The target is a clan AA aspartic protease from an unclassified Chamaesiphon, possibly a single domain of it.

Target sequence: MTMFGRVNRSREAILKLVILGDENLKVAVDAVIDTGFNGDLILPLETISELGLKIQGYQKAILGDGTISQFQVYAATVIWDGARKLVEVNAATSGALIGMGLLEGYKLEVDSIPDGVVTIGVLEL

Starting minibinder sequence: MSPEEKFLALLKKELGFEMTESQAKRFMADLSEDFPDMAPLNNEEDSLDHIKDHKDEIEKIYKEVQ

Co-folded model of the target and the binder:
């Protein structure tokens, strides 16, 4: 199956992604595809709170100044490739990002012009 | 045929849509924007129900990509 998105005016490849929460809660977000992010999904804290996403654990990171910080990791179910998929979610103050973790096994094509079509299809080897 | 190709073929059969490859890609992108949880494209019965339930919006998108 092929997923379809668009390039926006800020030169970002956008996929509209449905994220499921508790008790039939759901939201659709415009997620930027970021091949420089090796995880599954980044969401704003507001979206995480709105959906009631649960903490899955904690991770440690070494910041640019050498200090160690601990941050929370969440879980969410998304609609991906026409099916429900459980993914790991990192929180950020930025908008939503789709990382290489979600893209594993897929071919990403971007018509890199304003309003260009973004396609994500299963890799055929 | 992929699920999206089957859906486009069904639109041609049911609504008479004629689209180039470029138009069909833009149509699918706009459709996915409006219906981002369209898992029902997995079979013909769900696709027909979707077309019936959302015919006005589907026709609007078609006109916009022409």
């Amino acid at each position: 199956m092929t997923m379809f998105g668009r390039v926006n005016r800020s030169r970002e490849a956008i996929l509209k992604l449905v994220i499921l929460g508790d008790e039939n809660l759901k939201v659709a977000v415009d997620a930027v595809i970021d091949t420089g992010f090796n995880g599954d999904l980044i969401l704003p804290l507001e979206t995480i709170s709105e959906l009631g996403l649960k903490i899955q654990g904690y991770q440690k990171a070494i910041l640019g100044d050498g200090t160690i910080s601990q941050f929370q990791v969440y879980a969410a179910t998304v609609i991906w490739d026409g099916a429900r998929k459980l993914v790991e979610v990192n929180a950020a103050t930025s908008g939503a990002l789709i990382g290489m973790g979600l893209l594993e096994g897929y071919k990403l094509e971007v018509d890199s012009i304003p309003d260009g079509v973004v396609t994500i299809g299963v890799l055929e080897l | 045929m992929s699920p999206e190709e089957k859906f486009l073929a069904l639109l041609k059969k049911e609504l008479g849509f004629e689209m180039t490859e470029s138009q069909a890609k833009r149509f699918m992108a706009d459709l996915s924007e409006d219906f981002p949880d369209m898992a029902p494209l997995n079979n013909e019965e769900d696709s027909l129900d979707h077309i019936k339930d959302h015919k006005d919006e589907i026709e609007k998108i078609y006109k916009e990509v022409q």

Every structure and binding outcome here is computed, and none is measured.

## Step 1: E33 and P36

Q: What does E33→R/P36→A do to the starting binder, our first reference?

A: It is predicted to be severely damaging. Binder E33, in helix 2, forms a salt bridge with target K16, while P36, in the following loop, rests against target K16 and V18. The variant has no reliable pose. Charge repulsion and lost proline packing could both contribute.

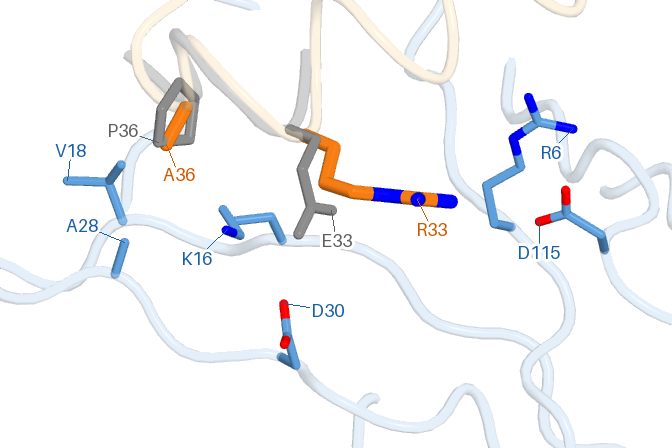
E33→R/P36→A near target R6, K16 and V18, with old side chains in gray, new ones in orange and target residues in blue. Each close-up shows one of several predicted models, with close polar atoms joined by dashes; the text goes by what most predictions agree on, which may be fewer bonds.

## Step 2: E33

Q: What about E33→Y alone?

A: This edit is predicted to be tolerated, with no real change, so the reference stays. Tyrosine still lies against target K16. It gives up the salt bridge but also removes a negative charge near target D30, and these effects may cancel.

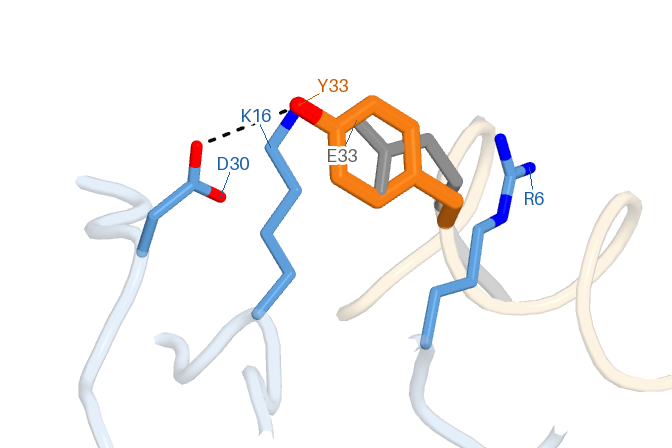
E33→Y with target R6, K16 and D30.

## Step 3: P3 and K25

Q: How does the binder respond to P3→D/K25→L?

A: It becomes less likely to bind, by the model. In helix 1, proline sits against target M1, which aspartate only grazes. In helix 2, leucine keeps lysine's contact with target V117 but loses its salt bridge to target D111. Either loss may outweigh the new contact between binder S32 and target F4.

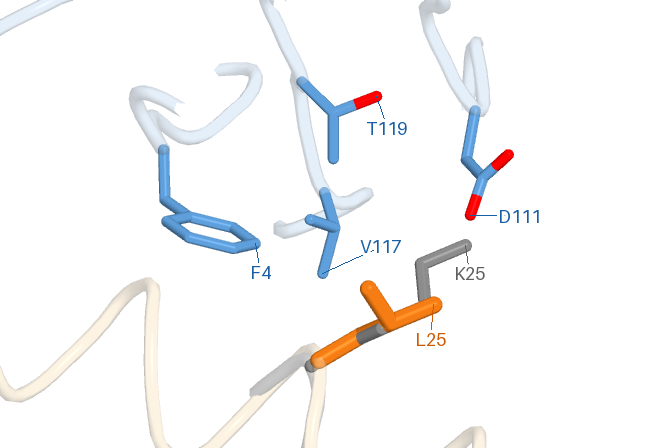
K25→L with target F4, D111, V117 and T119.

## Step 4: M28

Q: What follows from M28→K in helix 2?

A: The predicted damage is large. Binder M28 leans on target F4, and with lysine the binder cannot be placed confidently. A charged tip is probably a poor replacement for methionine against this nonpolar surface.

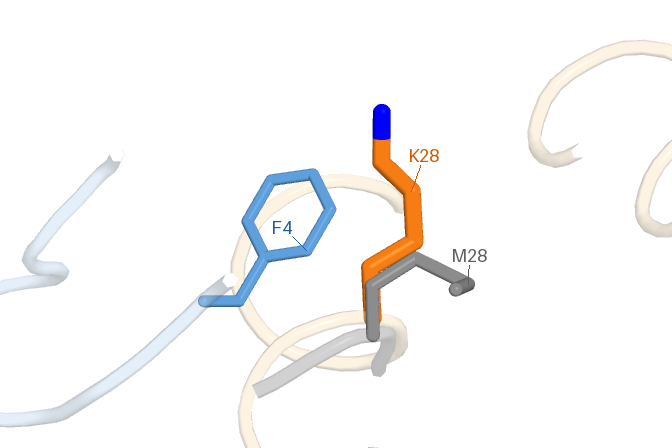
M28→K beside target F4.

## Step 5: A39

Q: How does the loop edit A39→K fare?

A: It is predicted to be damaging. Alanine just brushes target G82, and lysine finds no lasting partner. Binder P40 gains contact with target M1, but binder E4 loses a hydrogen bond to target T2, suggesting an indirect cost.

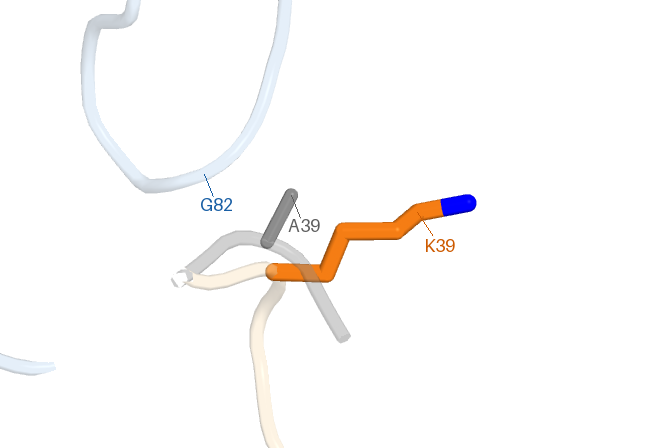
A39→K beside target G82.

## Step 6: M28 and A29

Q: What happens with M28→L/A29→E?

A: Binding is far less likely, by the model, and no dependable pose emerges. In the reference, binder M28 meets target F4 and binder A29 meets target R6. Glutamate might seem a natural partner for arginine, but its size, or leucine's branching, may spoil the fit.

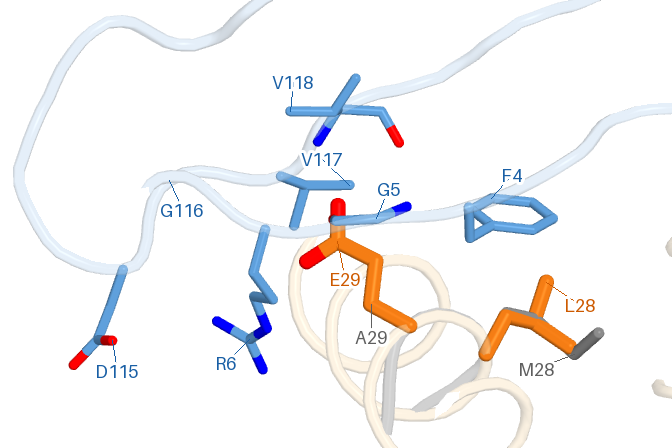
M28→L/A29→E laid onto the earlier pose, with target F4, R6 and V117.

## Step 7: E33 and P36

Q: Where does E33→G/P36→V lead?

A: The pair is predicted to be highly damaging. The model cannot settle on a pose once these partners of target K16 and V18 are replaced. Glycine removes the salt bridge and may loosen helix 2, while valine lacks the ring that restrains the loop.

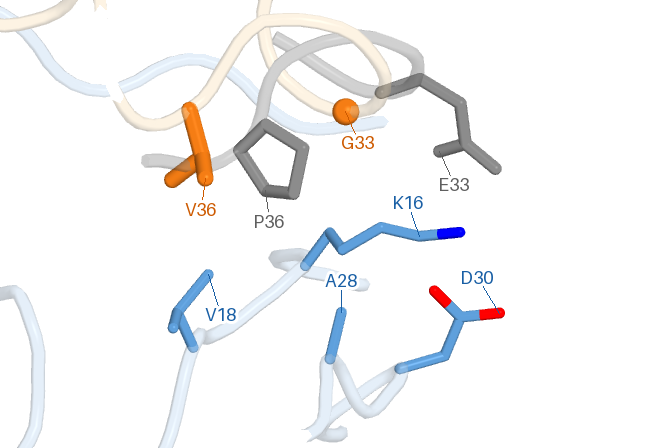
E33→G/P36→V laid onto the earlier pose, with target K16 and V18.

## Step 8: D30 and M38

Q: What is the effect of D30→K/M38→Q on the binder?

A: It is predicted to be advantageous, and the variant becomes the reference. Binder M38 has no steady partner, whereas Q38 lies against target M1 and hydrogen-bonds to the backbone of target G82, a job that suits an amide.

Binder K30 gives up aspartate's salt bridge to target R6 and makes no lasting contact. Binder E33 takes over that bridge and stops packing against target K16, while binder R26 leaves target R6. The gain could come from the rearranged charges, the glutamine or both.

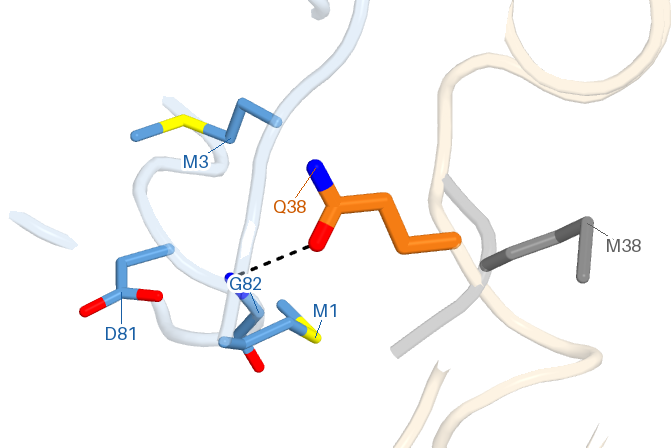
M38→Q with target M1, M3, D81 and G82.

## Step 9: P3

Q: What does P3→D do by itself?

A: The variant is less likely to bind than the new reference, by the model. Proline's contact with target M1 disappears, as does the hydrogen bond from binder Q38 to target G82, although binder D37 gains contact with target V18. A nonpolar ring probably suits methionine better than a carboxylate does.

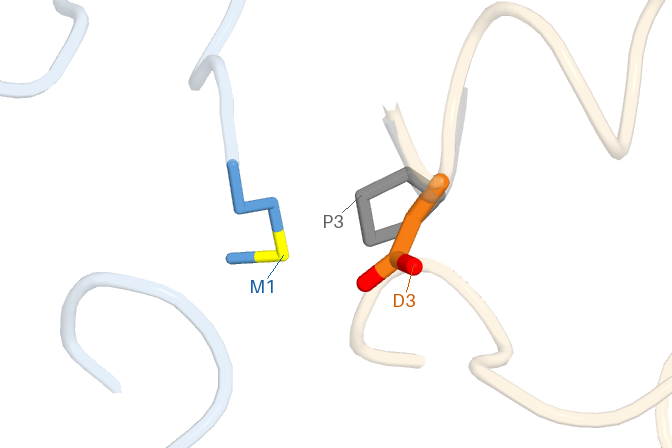
P3→D beside target M1.

## Step 10: P3 and P36

Q: And P3→V/P36→V, which keeps both positions nonpolar?

A: This is predicted to be very damaging. Binder P3 normally touches target M1, and P36 touches target K16 and V18, but the valines yield no trustworthy pose. Proline's shape or rigidity seems to matter in at least one place.

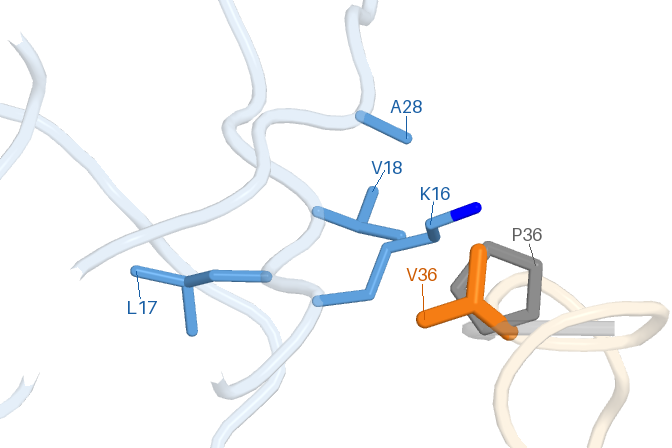
P36→V with target K16, L17, V18 and A28.

## Step 11: K25 and E33

Q: How does K25→I/E33→D turn out?

A: By the model, it is much less likely to bind, and its placement is uncertain. In this reference, binder K25 rests on target V117 and binder E33 pairs with target R6. Aspartate may be too short for that bridge, and both replacements tend to favor helices less.

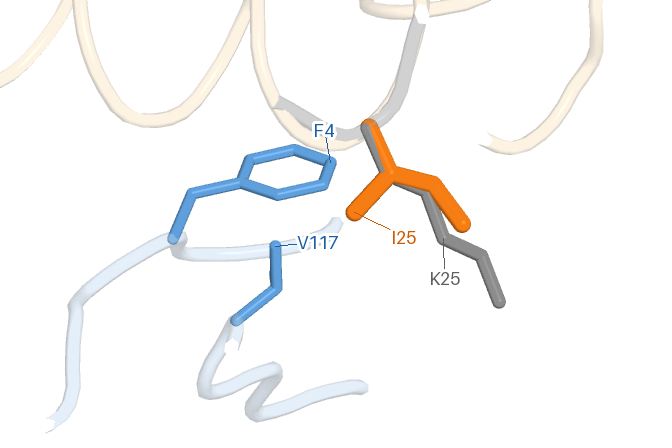
K25→I laid onto the earlier pose, with target F4 and V117.

## Step 12: P36

Q: What does P36→A do alone?

A: It is predicted to be strongly damaging. Alanine keeps proline's contact with target K16 but misses V18. Binder D37 gains packing and a backbone hydrogen bond with target K26, while hydrogen bonds from binder E4 to target T2 and binder Q38 to target G82 are lost. Proline may both cover target V18 and hold the loop in position.

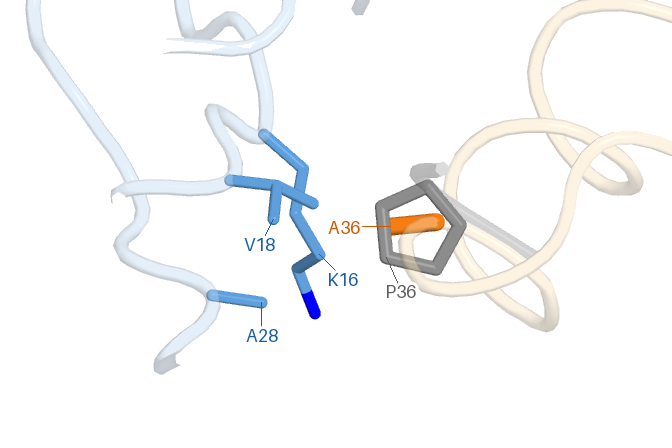
P36→A with target K16, V18 and A28.

## Step 13: E4 and S32

Q: What comes of adding positive charge with E4→R/S32→K?

A: The model makes binding far less likely and offers no clear pose. Binder E4 hydrogen-bonds to target T2, including its backbone, and both E4 and S32 touch target F4. Arginine cannot accept hydrogen bonds as glutamate does, and lysine may crowd the ring, so either could be responsible.

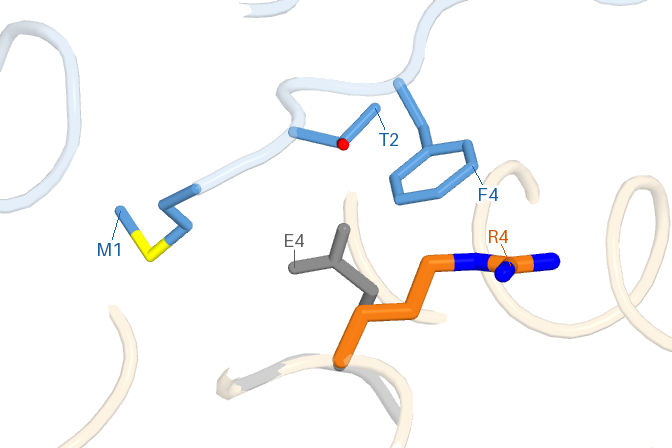
E4→R laid onto the earlier pose, with target M1, T2 and F4.

## Step 14: E33

Q: How does E33→Y fare on the current reference?

A: This time it is predicted to be damaging. Tyrosine gains packing and a backbone hydrogen bond with target K16 but forfeits the salt bridge to target R6. In step 2, binder D30 is available to pair with that arginine, and its absence here may explain the difference.

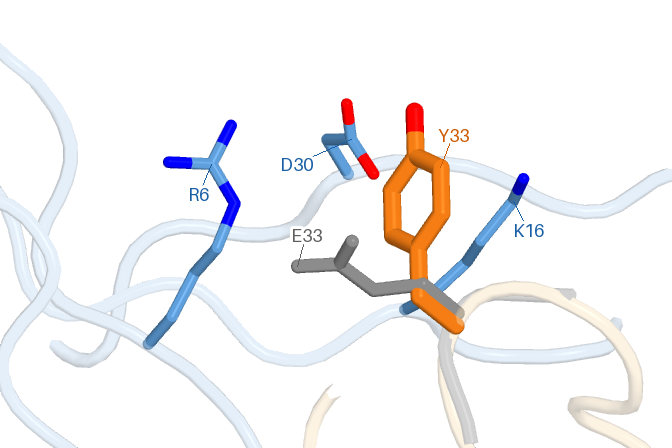
E33→Y with target R6, K16 and D30.

## Step 15: P40

Q: What does the loop edit P40→F bring?

A: It is predicted to be highly advantageous and is carried into the reference. Neither proline nor phenylalanine makes steady contact with the target, so direct contacts do not explain the gain. Binder Q38 shifts its hydrogen bond from the backbone of target G82 to that of T2, perhaps because the loop settles differently.

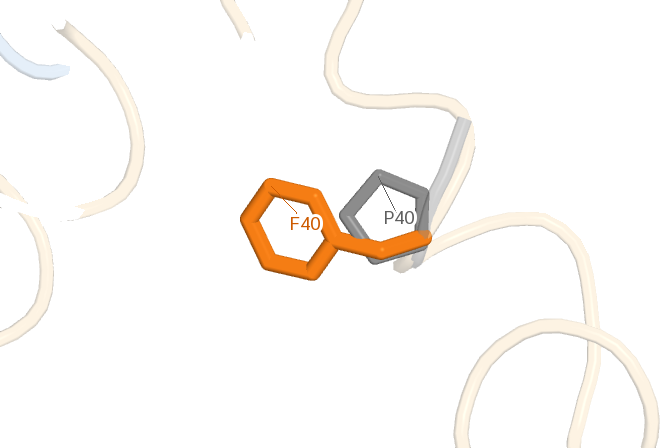
P40→F, with no target residue close enough to draw.

## Step 16: M28

Q: What happens with M28→I?

A: The design is far less likely to bind, by the model. Isoleucine still touches target F4, which also gains packing from binder A29 and a hydrogen bond to its backbone from binder Q38. However, binder E4 loses its packing against target T2 and its bond to that backbone. The branched side chain may shift how the helices sit.

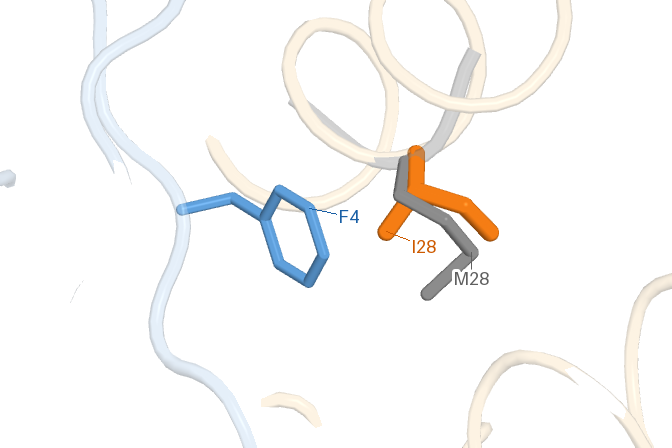
M28→I beside target F4.

## Step 17: E4 and A29

Q: What is the result of E4→L/A29→Y?

A: The edits are predicted to be severely damaging. Tyrosine extends alanine's contact with target V117 to F4 and R6. Leucine keeps only target F4, dropping glutamate's hydrogen bonds to T2 and its packing with M1 and T2. Binder P3 also leaves target M1, and binder K25 loses the salt bridge it makes to target D111 in this reference. Added bulk apparently cannot offset these losses and may cause some of them.

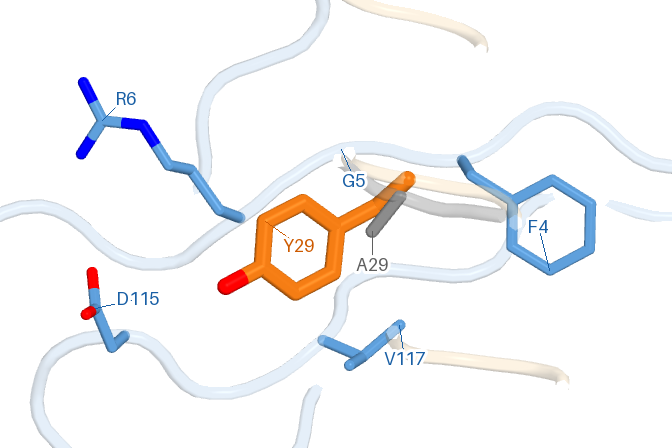
A29→Y with target F4, R6 and V117.

## What this target wants

The best design carries D30→K/M38→Q/P40→F. By the model, it is far more likely to bind than the starting design, and its interface is predicted with confidence.

Final sequence: MSPEEKFLALLKKELGFEMTESQAKRFMAKLSEDFPDQAFLNNEEDSLDHIKDHKDEIEKIYKEVQ

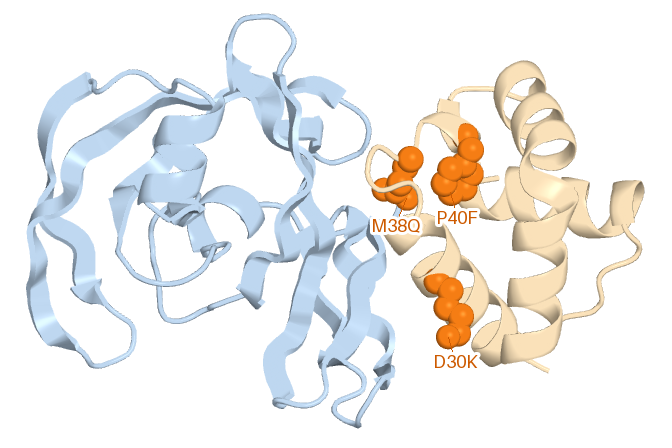
The final complex, with the target in pale blue, the binder in pale orange and side chains that differ from the start as orange spheres.

Around the target's first residues, the predictions favor nonpolar packing combined with hydrogen bonds. Binder P3, Q38 and L41 gather at target M1, binder E4 and Q38 hydrogen-bond to target T2, and the flexible, unbranched binder M28 lies against target F4.

Along helix 2, they favor complementary charges, with binder K25 facing target D111 and binder E33 facing target R6. An acidic partner for that arginine appears useful, whether it comes from binder position 30 or 33. Binder A29 stays small beside target V117, though larger residues there are tested only alongside other edits. In the loop, the model prefers proline at 36, against target K16 and V18, but phenylalanine over proline at 40, which has no steady target contact.

The predictions argue against aspartate at binder position 3, lysine or isoleucine at 28, lysine at 39 and replacing P36. On the evidence of paired edits, they also discourage giving up the hydrogen bonds of binder E4.